User: I want to learn what improves a 70-residue minibinder against one target, a putative mannosyltransferase YkcA/B-like C-terminal domain-containing protein from Actinomycetes. The sequence may be only one domain of it.
Target: MGGNASASSALTALLAKTTTTWAAATSGSQSAASLELATGKSVIAIGGFSGTDDAPTLAQFREWVAEGKIAYYISGGQSGGGAGGNSSAASQIQSWVAANFTATTVGNTTVYELVS
Starting binder: SNEEKRLYLRQAIEQITIAVEQLNPKYRKQYVRDILQAARKNRKEREAVLEALKKHPELRKAFLKVAKEL

A model of the two together, with the target as the first chain:
């Protein structure tokens, strides 16, 4: 929690500078909600409210990334691997992002910049 | 808390907007079904969805049209 509070400040400053339709996408509605509150920016909750829905699908996510609509992907923070059984789409999105974009660390959070 | 309620409301608006305006139509029914199932299982999510639909009549119309097809 302490390290996350500091990382949250750095992360919120990063997201607050974005101008994309969504500043970020991340797994979990509570994580997305916290970031939206802190930044005033829109954040996609991959996996929906429950975290187990295939929403958005990987195909839809890739389309939005190609359109420049999402600035960052924020890893769920556990292992940086798959979503741990959240949903098939969430796992696929994590894997695709990890394979195609460069990870950086902002505080204790793994972040991928999706726009060039 | 009031901050928490605001954020659930904001997320509900975003989820509904995604479902009815942003998604390819072939994913729309599943997305709406998932929102409704989450609302059934979680009081805070349910209250947020209902408030979002109340405050945004155009989203409500589109959302209910999809939900009626389930």
């Amino acid at each position: 929690m302490g390290g996350n509070a500091s990382a949250s400040s750095a992360l919120t400053a990063l997201l607050a500078k974005t101008t994309t339709t969504w500043a970020a996408a991340t797994s979990g509605s509570q994580s997305a909600a916290s970031l939206e509150l802190a930044t005033g920016k829109s954040v996609i909750a991959i996996g929906g409210f429950s975290g187990t829905d295939d929403a958005p699908t990987l195909a839809q996510f890739r389309e939005w990334v190609a359109e420049g609509k999402i600035a960052y992907y924020i890893s769920g923070g556990q292992s940086g691997g798959g979503a741990g059984g959240n949903s098939s789409a969430a796992s696929q999105i994590q894997s695709w992002v990890a394979a195609n974009f460069t990870a950086t660390t902002v505080g204790n959070t793994t972040v991928y910049e999706l726009v060039s | 808390s009031n901050e928490e309620k605001r954020l659930y409301l904001r997320q509900a608006i975003e989820q509904i907007t995604i479902a009815v305006e942003q998604l390819n139509p072939k994913y729309r029914k599943q997305y709406v079904r998932d929102i409704l199932q989450a609302a059934r299982k979680n009081r805070k999510e349910r209250e947020a969805v209902l408030e979002a639909l109340k405050k945004h009549p155009e989203l409500r119309k589109a959302f209910l049209k999809v939900a009626k097809e389930l």
Where does the binder sit?

Expert: It is a three-helix binder, and helix 1 does most of the touching. Binder L7 and R10 lie against the target's helix residues A33, S34, E36 and L37, with a salt bridge from R10 to E36. Further along, I18 sits between the target's W22 and W64. Target F49, on a loop, meets binder residues from all three helices, including A12, Q15, A38 and V49. Helix 2 faces the target's D53 and A55. The structures here are modelled, and the shifts in binding are a computer's estimates from those modelled interfaces; nothing has been measured.

User: Start with E14→F/Y31→D. Assess whether that variant is likely to gain or lose affinity for the target.

Expert: In the parent sequence, E14 on helix 1 hydrogen-bonds to the target's W22 and S42, although it also sits near E36, a like charge. Y31 on helix 2 packs against A55. The variant is predicted to lose affinity, so the parent sequence stays. Neither new side chain can be placed with confidence. One plausible reason is that phenylalanine's side chain cannot replace glutamate's hydrogen bonds, but the pair doesn't show which replacement hurts.

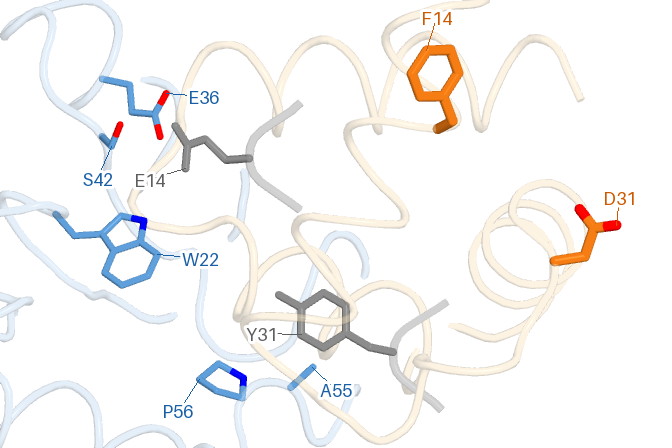
E14→F/Y31→D laid onto the earlier design's pose, with old side chains in gray, new ones in orange and target residues W22, E36, S42, A55 and P56 in blue. The close-ups each come from a single predicted structure, whose polar contacts are dashed; the text counts only contacts that most of the models share.

User: Next, E3→L/L23→A. Give me a call: keep, cut, or indifferent?

Expert: E3, near the start of helix 1, has no steady contact with the target. L23, in the loop after that helix, packs on the target's Q60 and W64. Keep; binding is predicted to improve, and this becomes the parent sequence. L3 now grazes L37, while A23 keeps only a light touch on Q60 and W64. Over on helix 2, Y31 gains a hydrogen bond to the backbone of T57. Leucine may suit nonpolar L37 better than a charged glutamate does, though the gain belongs to the pair.

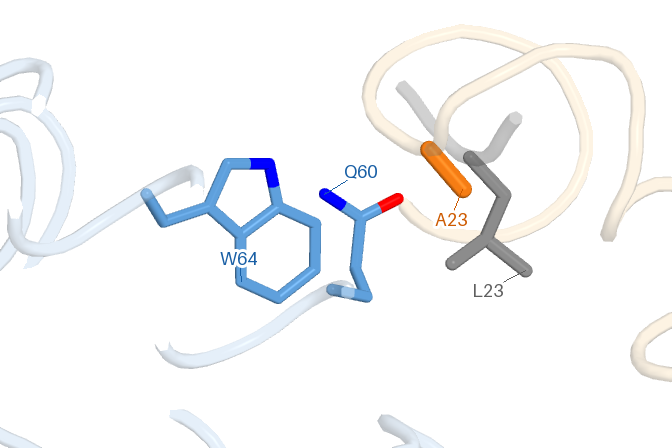
L23→A beside the target's Q60 and W64.

User: Now Y31→D/D34→E on helix 2. Could it cost the binder some of its grip on the target?

Expert: Y31 packs on the target's A55 and P56 and bonds to the backbone of T57. D34 packs on D53 despite their matching charges. Yes, the grip is predicted to loosen badly, and the parent sequence is unchanged. The model finds no dependable position for either new residue. Aspartate at 31 probably adds unwelcome negative charge near the target's D53 and D54, while glutamate at 34 does nothing to relieve the charge already there.

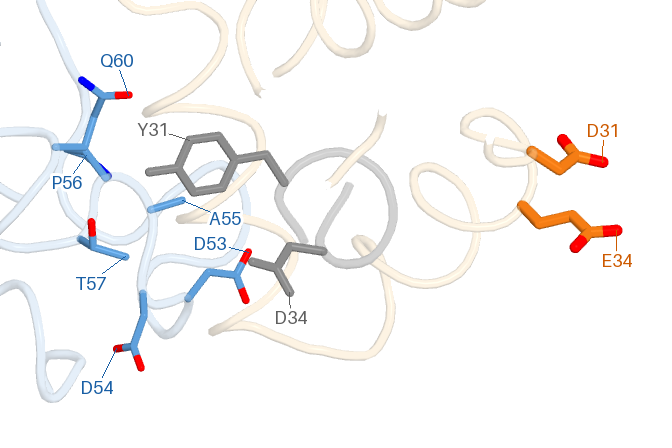
Y31→D/D34→E laid onto the earlier design's pose, near target residues D53, D54, A55, P56, T57 and Q60.

User: If E14→Q/I18→K were made, would binding to the target suffer?

Expert: E14 hydrogen-bonds to the target's W22 with E36 close by, and I18 packs on W22 and W64. Yes, binding is predicted to suffer heavily, so neither replacement is carried forward. Both new side chains lack a reliable pose. Lysine probably fits poorly where isoleucine had two tryptophans to pack on. Glutamine removes the like charge near E36, yet that brings no visible benefit in this pairing.

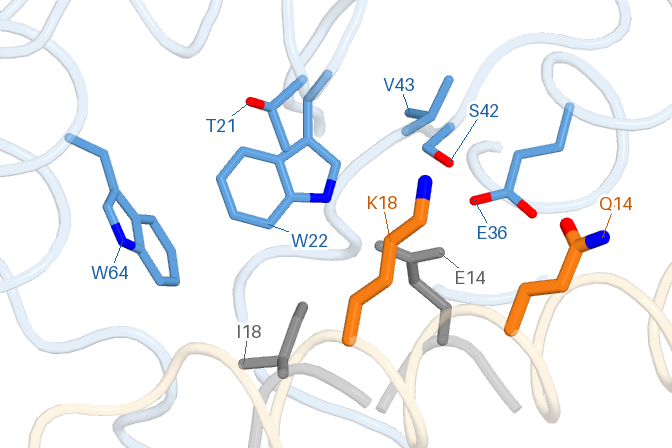
E14→Q/I18→K laid onto the earlier design's pose, near target residues T21, W22, E36, S42, V43 and W64.

User: Would L3→M/E14→M make the binder better?

Expert: L3 grazes the target's L37, and E14 still has its hydrogen bond to W22 and its awkward neighbor E36. Probably not; it looks much worse in the predictions, and the parent sequence stands. Neither methionine settles into a trustworthy position. At 14, methionine's side chain has no means of replacing the hydrogen bond to W22, a likely part of the loss. At 3, the exchange is between two nonpolar residues.

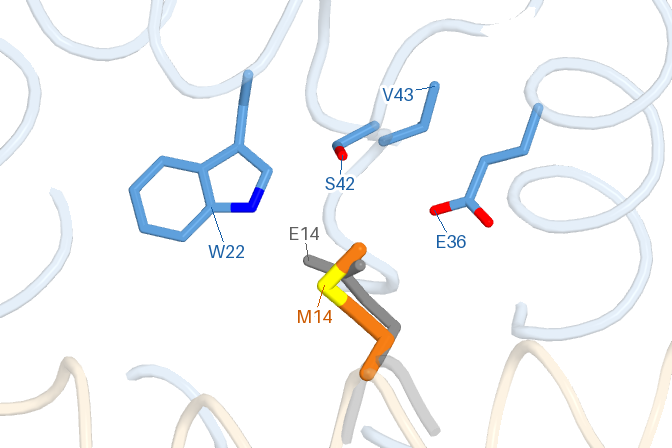
E14→M near the target's W22, E36, S42 and V43.

User: Take Q11→L/E14→P. Is it likely to gain or lose affinity?

Expert: Q11 packs on the target's S29, A33 and F49, one helical turn or so before E14 with its bond to W22. The variant is predicted to lose a great deal of affinity and is set aside. The model is unsure where either new residue goes. Proline is a poor fit inside a helix, so it may well disturb helix 1 as well as give up the hydrogen bond. What leucine contributes can't be separated out.

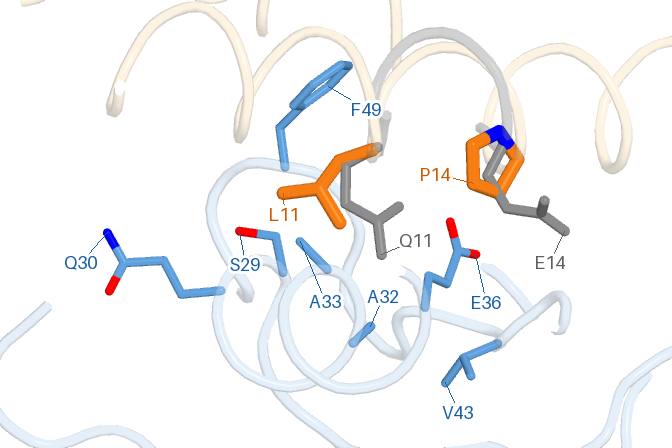
Q11→L/E14→P near target residues S29, Q30, A32, A33, E36, V43 and F49.

User: What about Q22→D/Y27→H: keep, cut, or indifferent?

Expert: Q22, at the end of helix 1, packs on the target's W22. Y27, at the start of helix 2, packs on T57 and Q60. Cut; binding is predicted to worsen sharply, and the parent sequence remains in place. No confident contacts can be read for D22 or H27. Aspartate is shorter than glutamine and charged, which probably makes it a weaker partner for tryptophan. Histidine's part is unresolved.

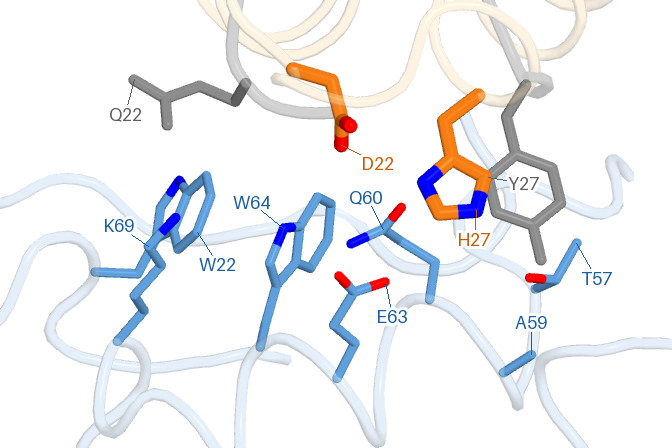
Q22→D/Y27→H near target residues W22, T57, A59, Q60, E63, W64 and K69.

User: Could R10→V on its own cost the binder some of its grip?

Expert: R10 packs on the target's A33 and E36 and forms a salt bridge with E36. No, the grip is predicted to tighten, and V10 enters the parent sequence. Valine still packs on A33 and E36 and adds L37. The salt bridge goes, and so does Y31's hydrogen bond to the backbone of T57. The likely reason is that a compact nonpolar side chain suits A33 and L37, and in the model this outweighs both losses. With only one replacement made, the credit is V10's.

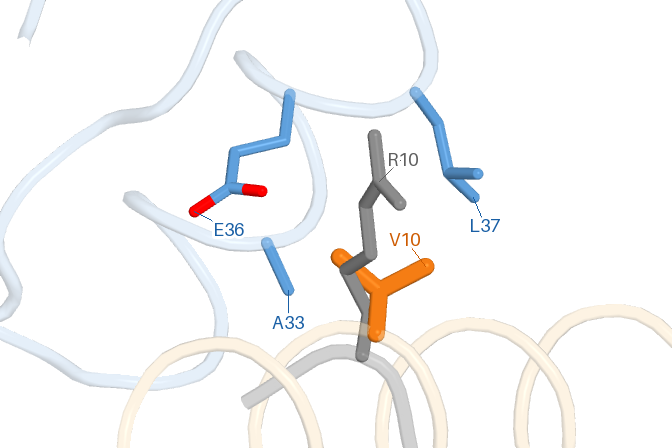
R10→V against the target's A33, E36 and L37.

User: If L7→T/E45→M were made, would binding suffer?

Expert: L7 on helix 1 packs on the target's A33, S34 and L37, while E45 on helix 3 packs on F49. No, binding is predicted to improve, and both replacements join the parent sequence. T7 keeps A33, drops S34 and L37, and hydrogen-bonds to the target's Q30. M45 packs on F49 and S50. The binder's own Q30 also gains a hydrogen bond to the backbone of the target's D54. Methionine is probably a better match for F49 than a charged glutamate, but the two changes aren't tested apart.

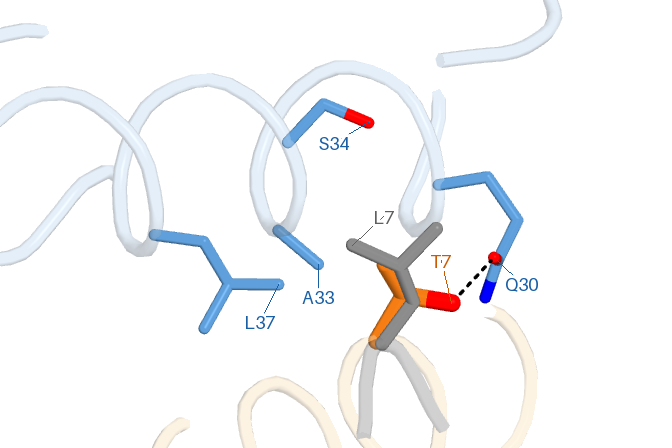
L7→T near the target's Q30, A33, S34 and L37.

User: Would Q22→N/M45→Y make the binder better?

Expert: Q22 packs on the target's W22, and M45 on F49 and S50. Probably not; it is predicted to be much worse, and the parent sequence is kept. Neither new side chain can be located with confidence. Asparagine is shorter than glutamine, so it may reach W22 less well. Tyrosine is bulkier than methionine, but its share of the loss is unknown.

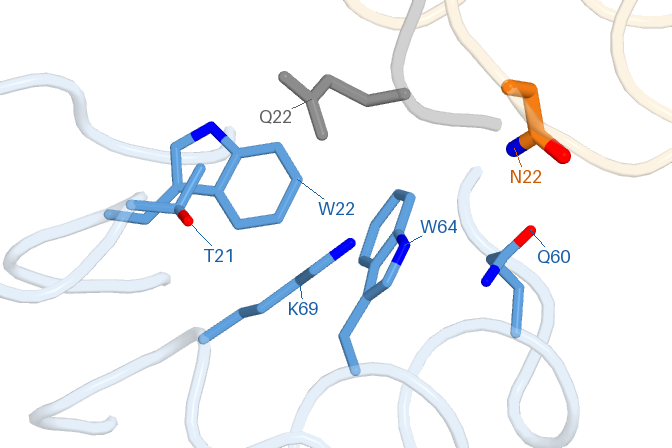
Q22→N laid onto the earlier design's pose, near the target's T21, W22, Q60, W64 and K69.

User: Assess N24→Y/A48→T. Gain or loss of affinity?

Expert: N24, in the loop, makes a hydrogen bond from its backbone to the target's Q60. A48, on helix 3, only skims F49. A large loss of affinity is predicted, so the parent sequence holds. Y24 actually keeps the backbone bond, packs on Q60 and E63, and hydrogen-bonds to E63 and E67. T48 has no steady contact. The contacts don't explain so large a drop, which is a useful warning: a longer list of contacts need not mean better predicted binding.

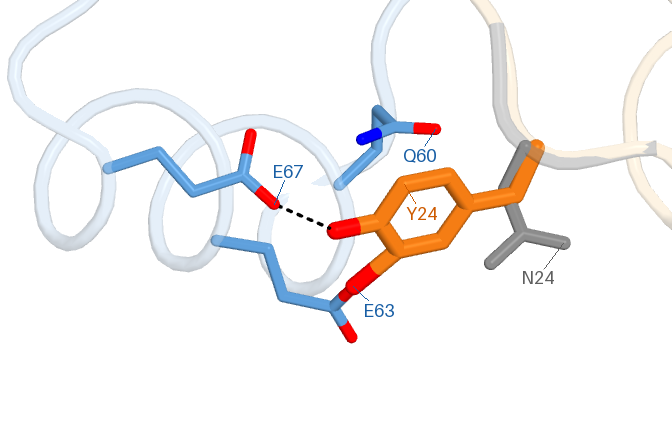
N24→Y near the target's Q60, E63 and E67.

User: Q15→N, then: keep, cut, or indifferent?

Expert: Q15, midway along helix 1, packs on the target's G48 and F49. Cut; binding is predicted to worsen greatly, and Q15 stays in the parent sequence. N15 has no pose worth relying on. The two residues carry the same polar group, but asparagine is shorter, so lost reach is the probable cause. Nothing else changes here, so the loss traces to this position.

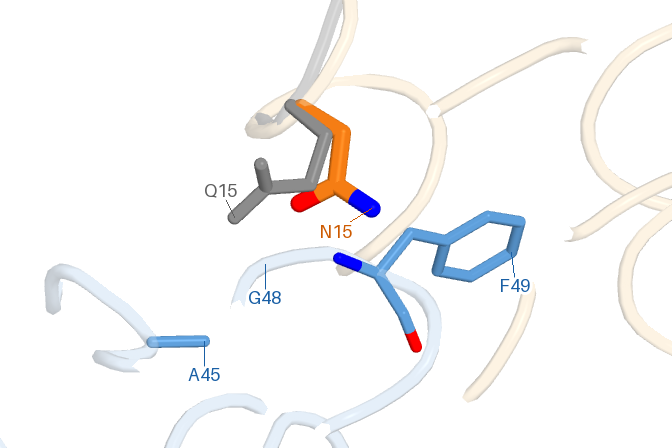
Q15→N laid onto the earlier design's pose, near the target's A45, G48 and F49.

User: Could A12→M cost the binder some of its grip?

Expert: A12 packs on the target's F49 from helix 1. Yes, the grip is predicted to loosen severely, and alanine remains. M12 still packs on F49, but its neighbors pay: V10 loses A33, while A38 and V49 both lose F49. The larger side chain probably crowds a place that suits a small one. This too is a single replacement, so the result belongs to it alone.

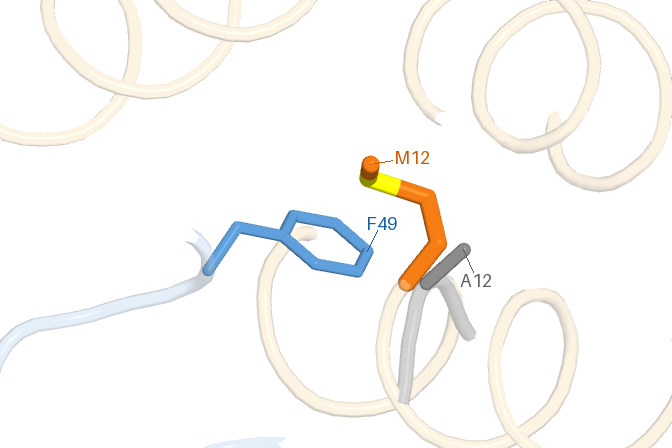
A12→M against the target's F49.

User: If R6→L/D34→T were made, would binding to the target suffer?

Expert: R6 packs on the target's L37, and D34 packs on D53 in spite of the like charges. Yes, a heavy loss of binding is predicted, and the parent sequence carries on. L6 still packs on L37 and T34 still packs on D53, now without the clash of charge. On contacts alone the variant should look harmless, so the cause stays open.

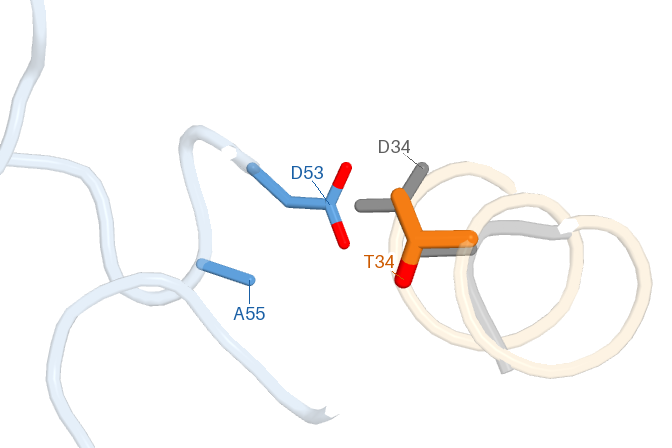
D34→T near the target's D53 and A55.

User: Would R6→E alone make the binder better?

Expert: R6's side chain lies against the target's L37. Probably not; the prediction is much worse, and arginine is retained. E6 merely brushes L37. Glutamate is shorter than arginine and swaps positive charge for negative, so it likely offers nonpolar L37 less to pack against. With no second replacement, position 6 accounts for this loss.

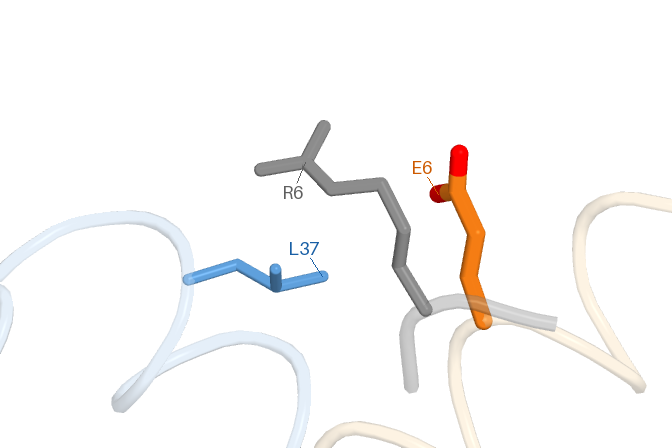
R6→E beside the target's L37.

User: R6→M/A23→D: likely to gain or lose affinity?

Expert: R6 packs on the target's L37, and A23 lightly touches Q60 and W64. The variant is predicted to lose affinity by a wide margin, leaving the parent sequence as it was. M6 has only a faint contact with L37, and D23 has no steady one. Nearby, Q22 no longer packs on W22, and N24's backbone bond to Q60 disappears. A charged aspartate may sit badly near W64, though methionine could share the blame.

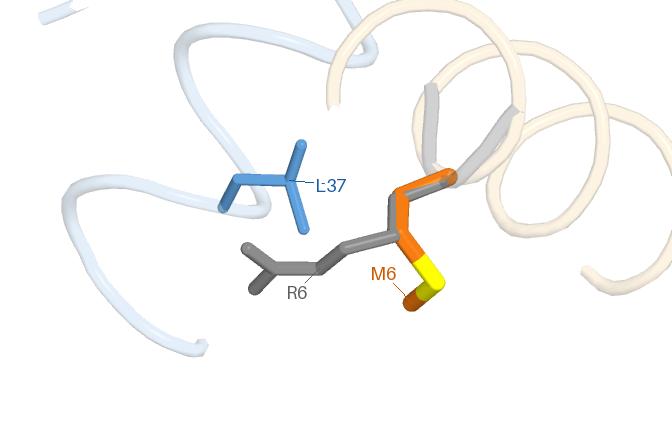
R6→M beside the target's L37.

User: Q11→L/A23→G: keep, cut, or indifferent?

Expert: Q11 packs on the target's S29 and F49, and A23 has its light touch on Q60 and W64. Cut; binding is predicted to worsen markedly, and neither replacement is adopted. L11 still packs on S29 and F49, and G23 still brushes Q60 and W64. The contacts give no explanation, and the pair can't be split.

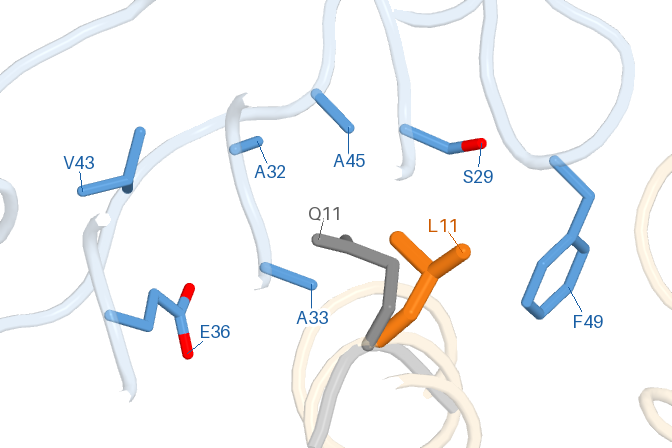
Q11→L near target residues S29, A32, A33, E36, V43, A45 and F49.

User: Could A23→P/Y27→I cost the binder some of its grip?

Expert: A23 skims the target's Q60 and W64, and Y27 packs on T57 and Q60. Yes, the grip is predicted to weaken drastically, so the parent sequence stays put. P23 has no steady contact, and I27 keeps only a slight one with Q60. Q22 also loses W22, and N24 loses its backbone bond to Q60. Proline's rigidity may disturb the loop, and isoleucine lacks tyrosine's broad aromatic ring; either could matter.

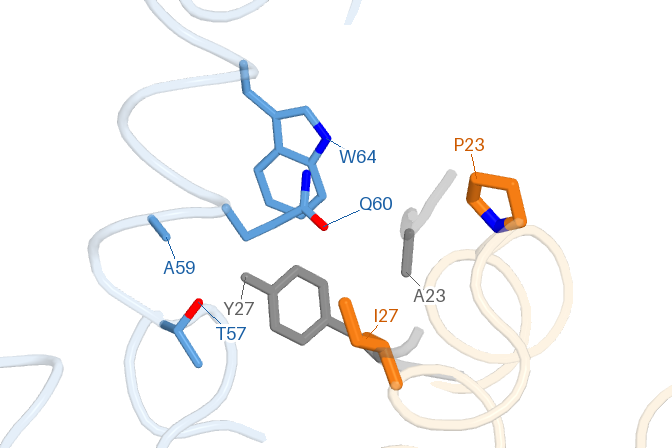
A23→P/Y27→I near the target's T57, A59, Q60 and W64.

User: If A12→Q/Q22→L were made, would binding suffer?

Expert: A12 packs on the target's F49 and Q22 on W22, both from helix 1. Yes, binding is predicted to suffer badly, and the parent sequence is unchanged. Neither new residue has a dependable pose. Glutamine at 12 is much larger than alanine, so crowding is again a fair guess, with leucine's effect unseparated.

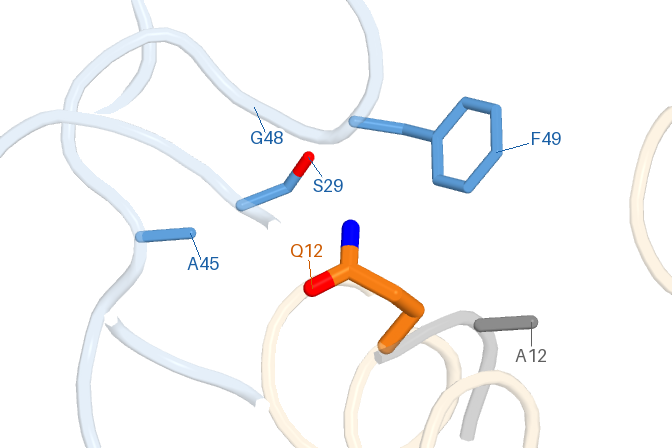
A12→Q near the target's S29, A45, G48 and F49.

User: Which sequence comes out best overall?

Expert: The parent sequence that took in E3→L/L23→A, then R10→V, then L7→T/E45→M. It is predicted to bind far better than the starting design, with a confidently modelled interface.
Final binder: SNLEKRTYLVQAIEQITIAVEQANPKYRKQYVRDILQAARKNRKMREAVLEALKKHPELRKAFLKVAKEL

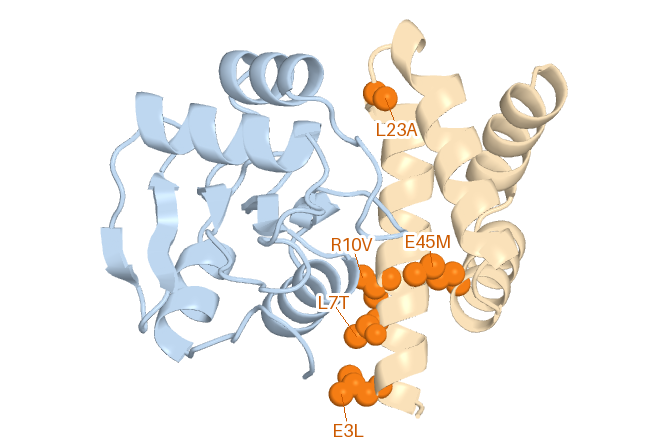
The whole final complex, with the target in pale blue, the binder in pale orange and the side chains that differ from the start as orange spheres.

User: So what does this target want from a binder?

Expert: The predictions favor a helix 1 whose side chains are matched in size to what they face. The firmest lessons come from single replacements. Position 10 favors compact, nonpolar valine against the target's A33 and L37, even at the cost of a salt bridge to E36. Position 12 needs something small beside F49. Position 15 needs glutamine's full length to reach G48 and F49. Position 6 favors arginine over glutamate next to L37.

Other lessons are softer, because the replacements came in pairs. Every variant that changes E14 is predicted to be worse, which fits a useful polar contact with W22 and S42 despite nearby E36. Q22 against W22, I18 between W22 and W64, and Y27 and Y31 along T57, A55 and P56 also look best left alone. At 45, methionine beside F49 and S50 appears in an improved variant, and tyrosine in a poor one. At 23, alanine arrives with a gain, while aspartate, glycine and proline all come with losses. T7, bonded to the target's Q30, also arrives in a favorable pair.

What to avoid, then, is bulk at 12, a shortened side chain at 15 and negative charge at 6. More tentatively, avoid lysine near the two tryptophans, aspartate at 31 near D53 and D54, and proline in helix 1 or the loop after it. Don't judge a variant by its contacts alone, either: N24→Y/A48→T gains several and is still predicted to bind far worse.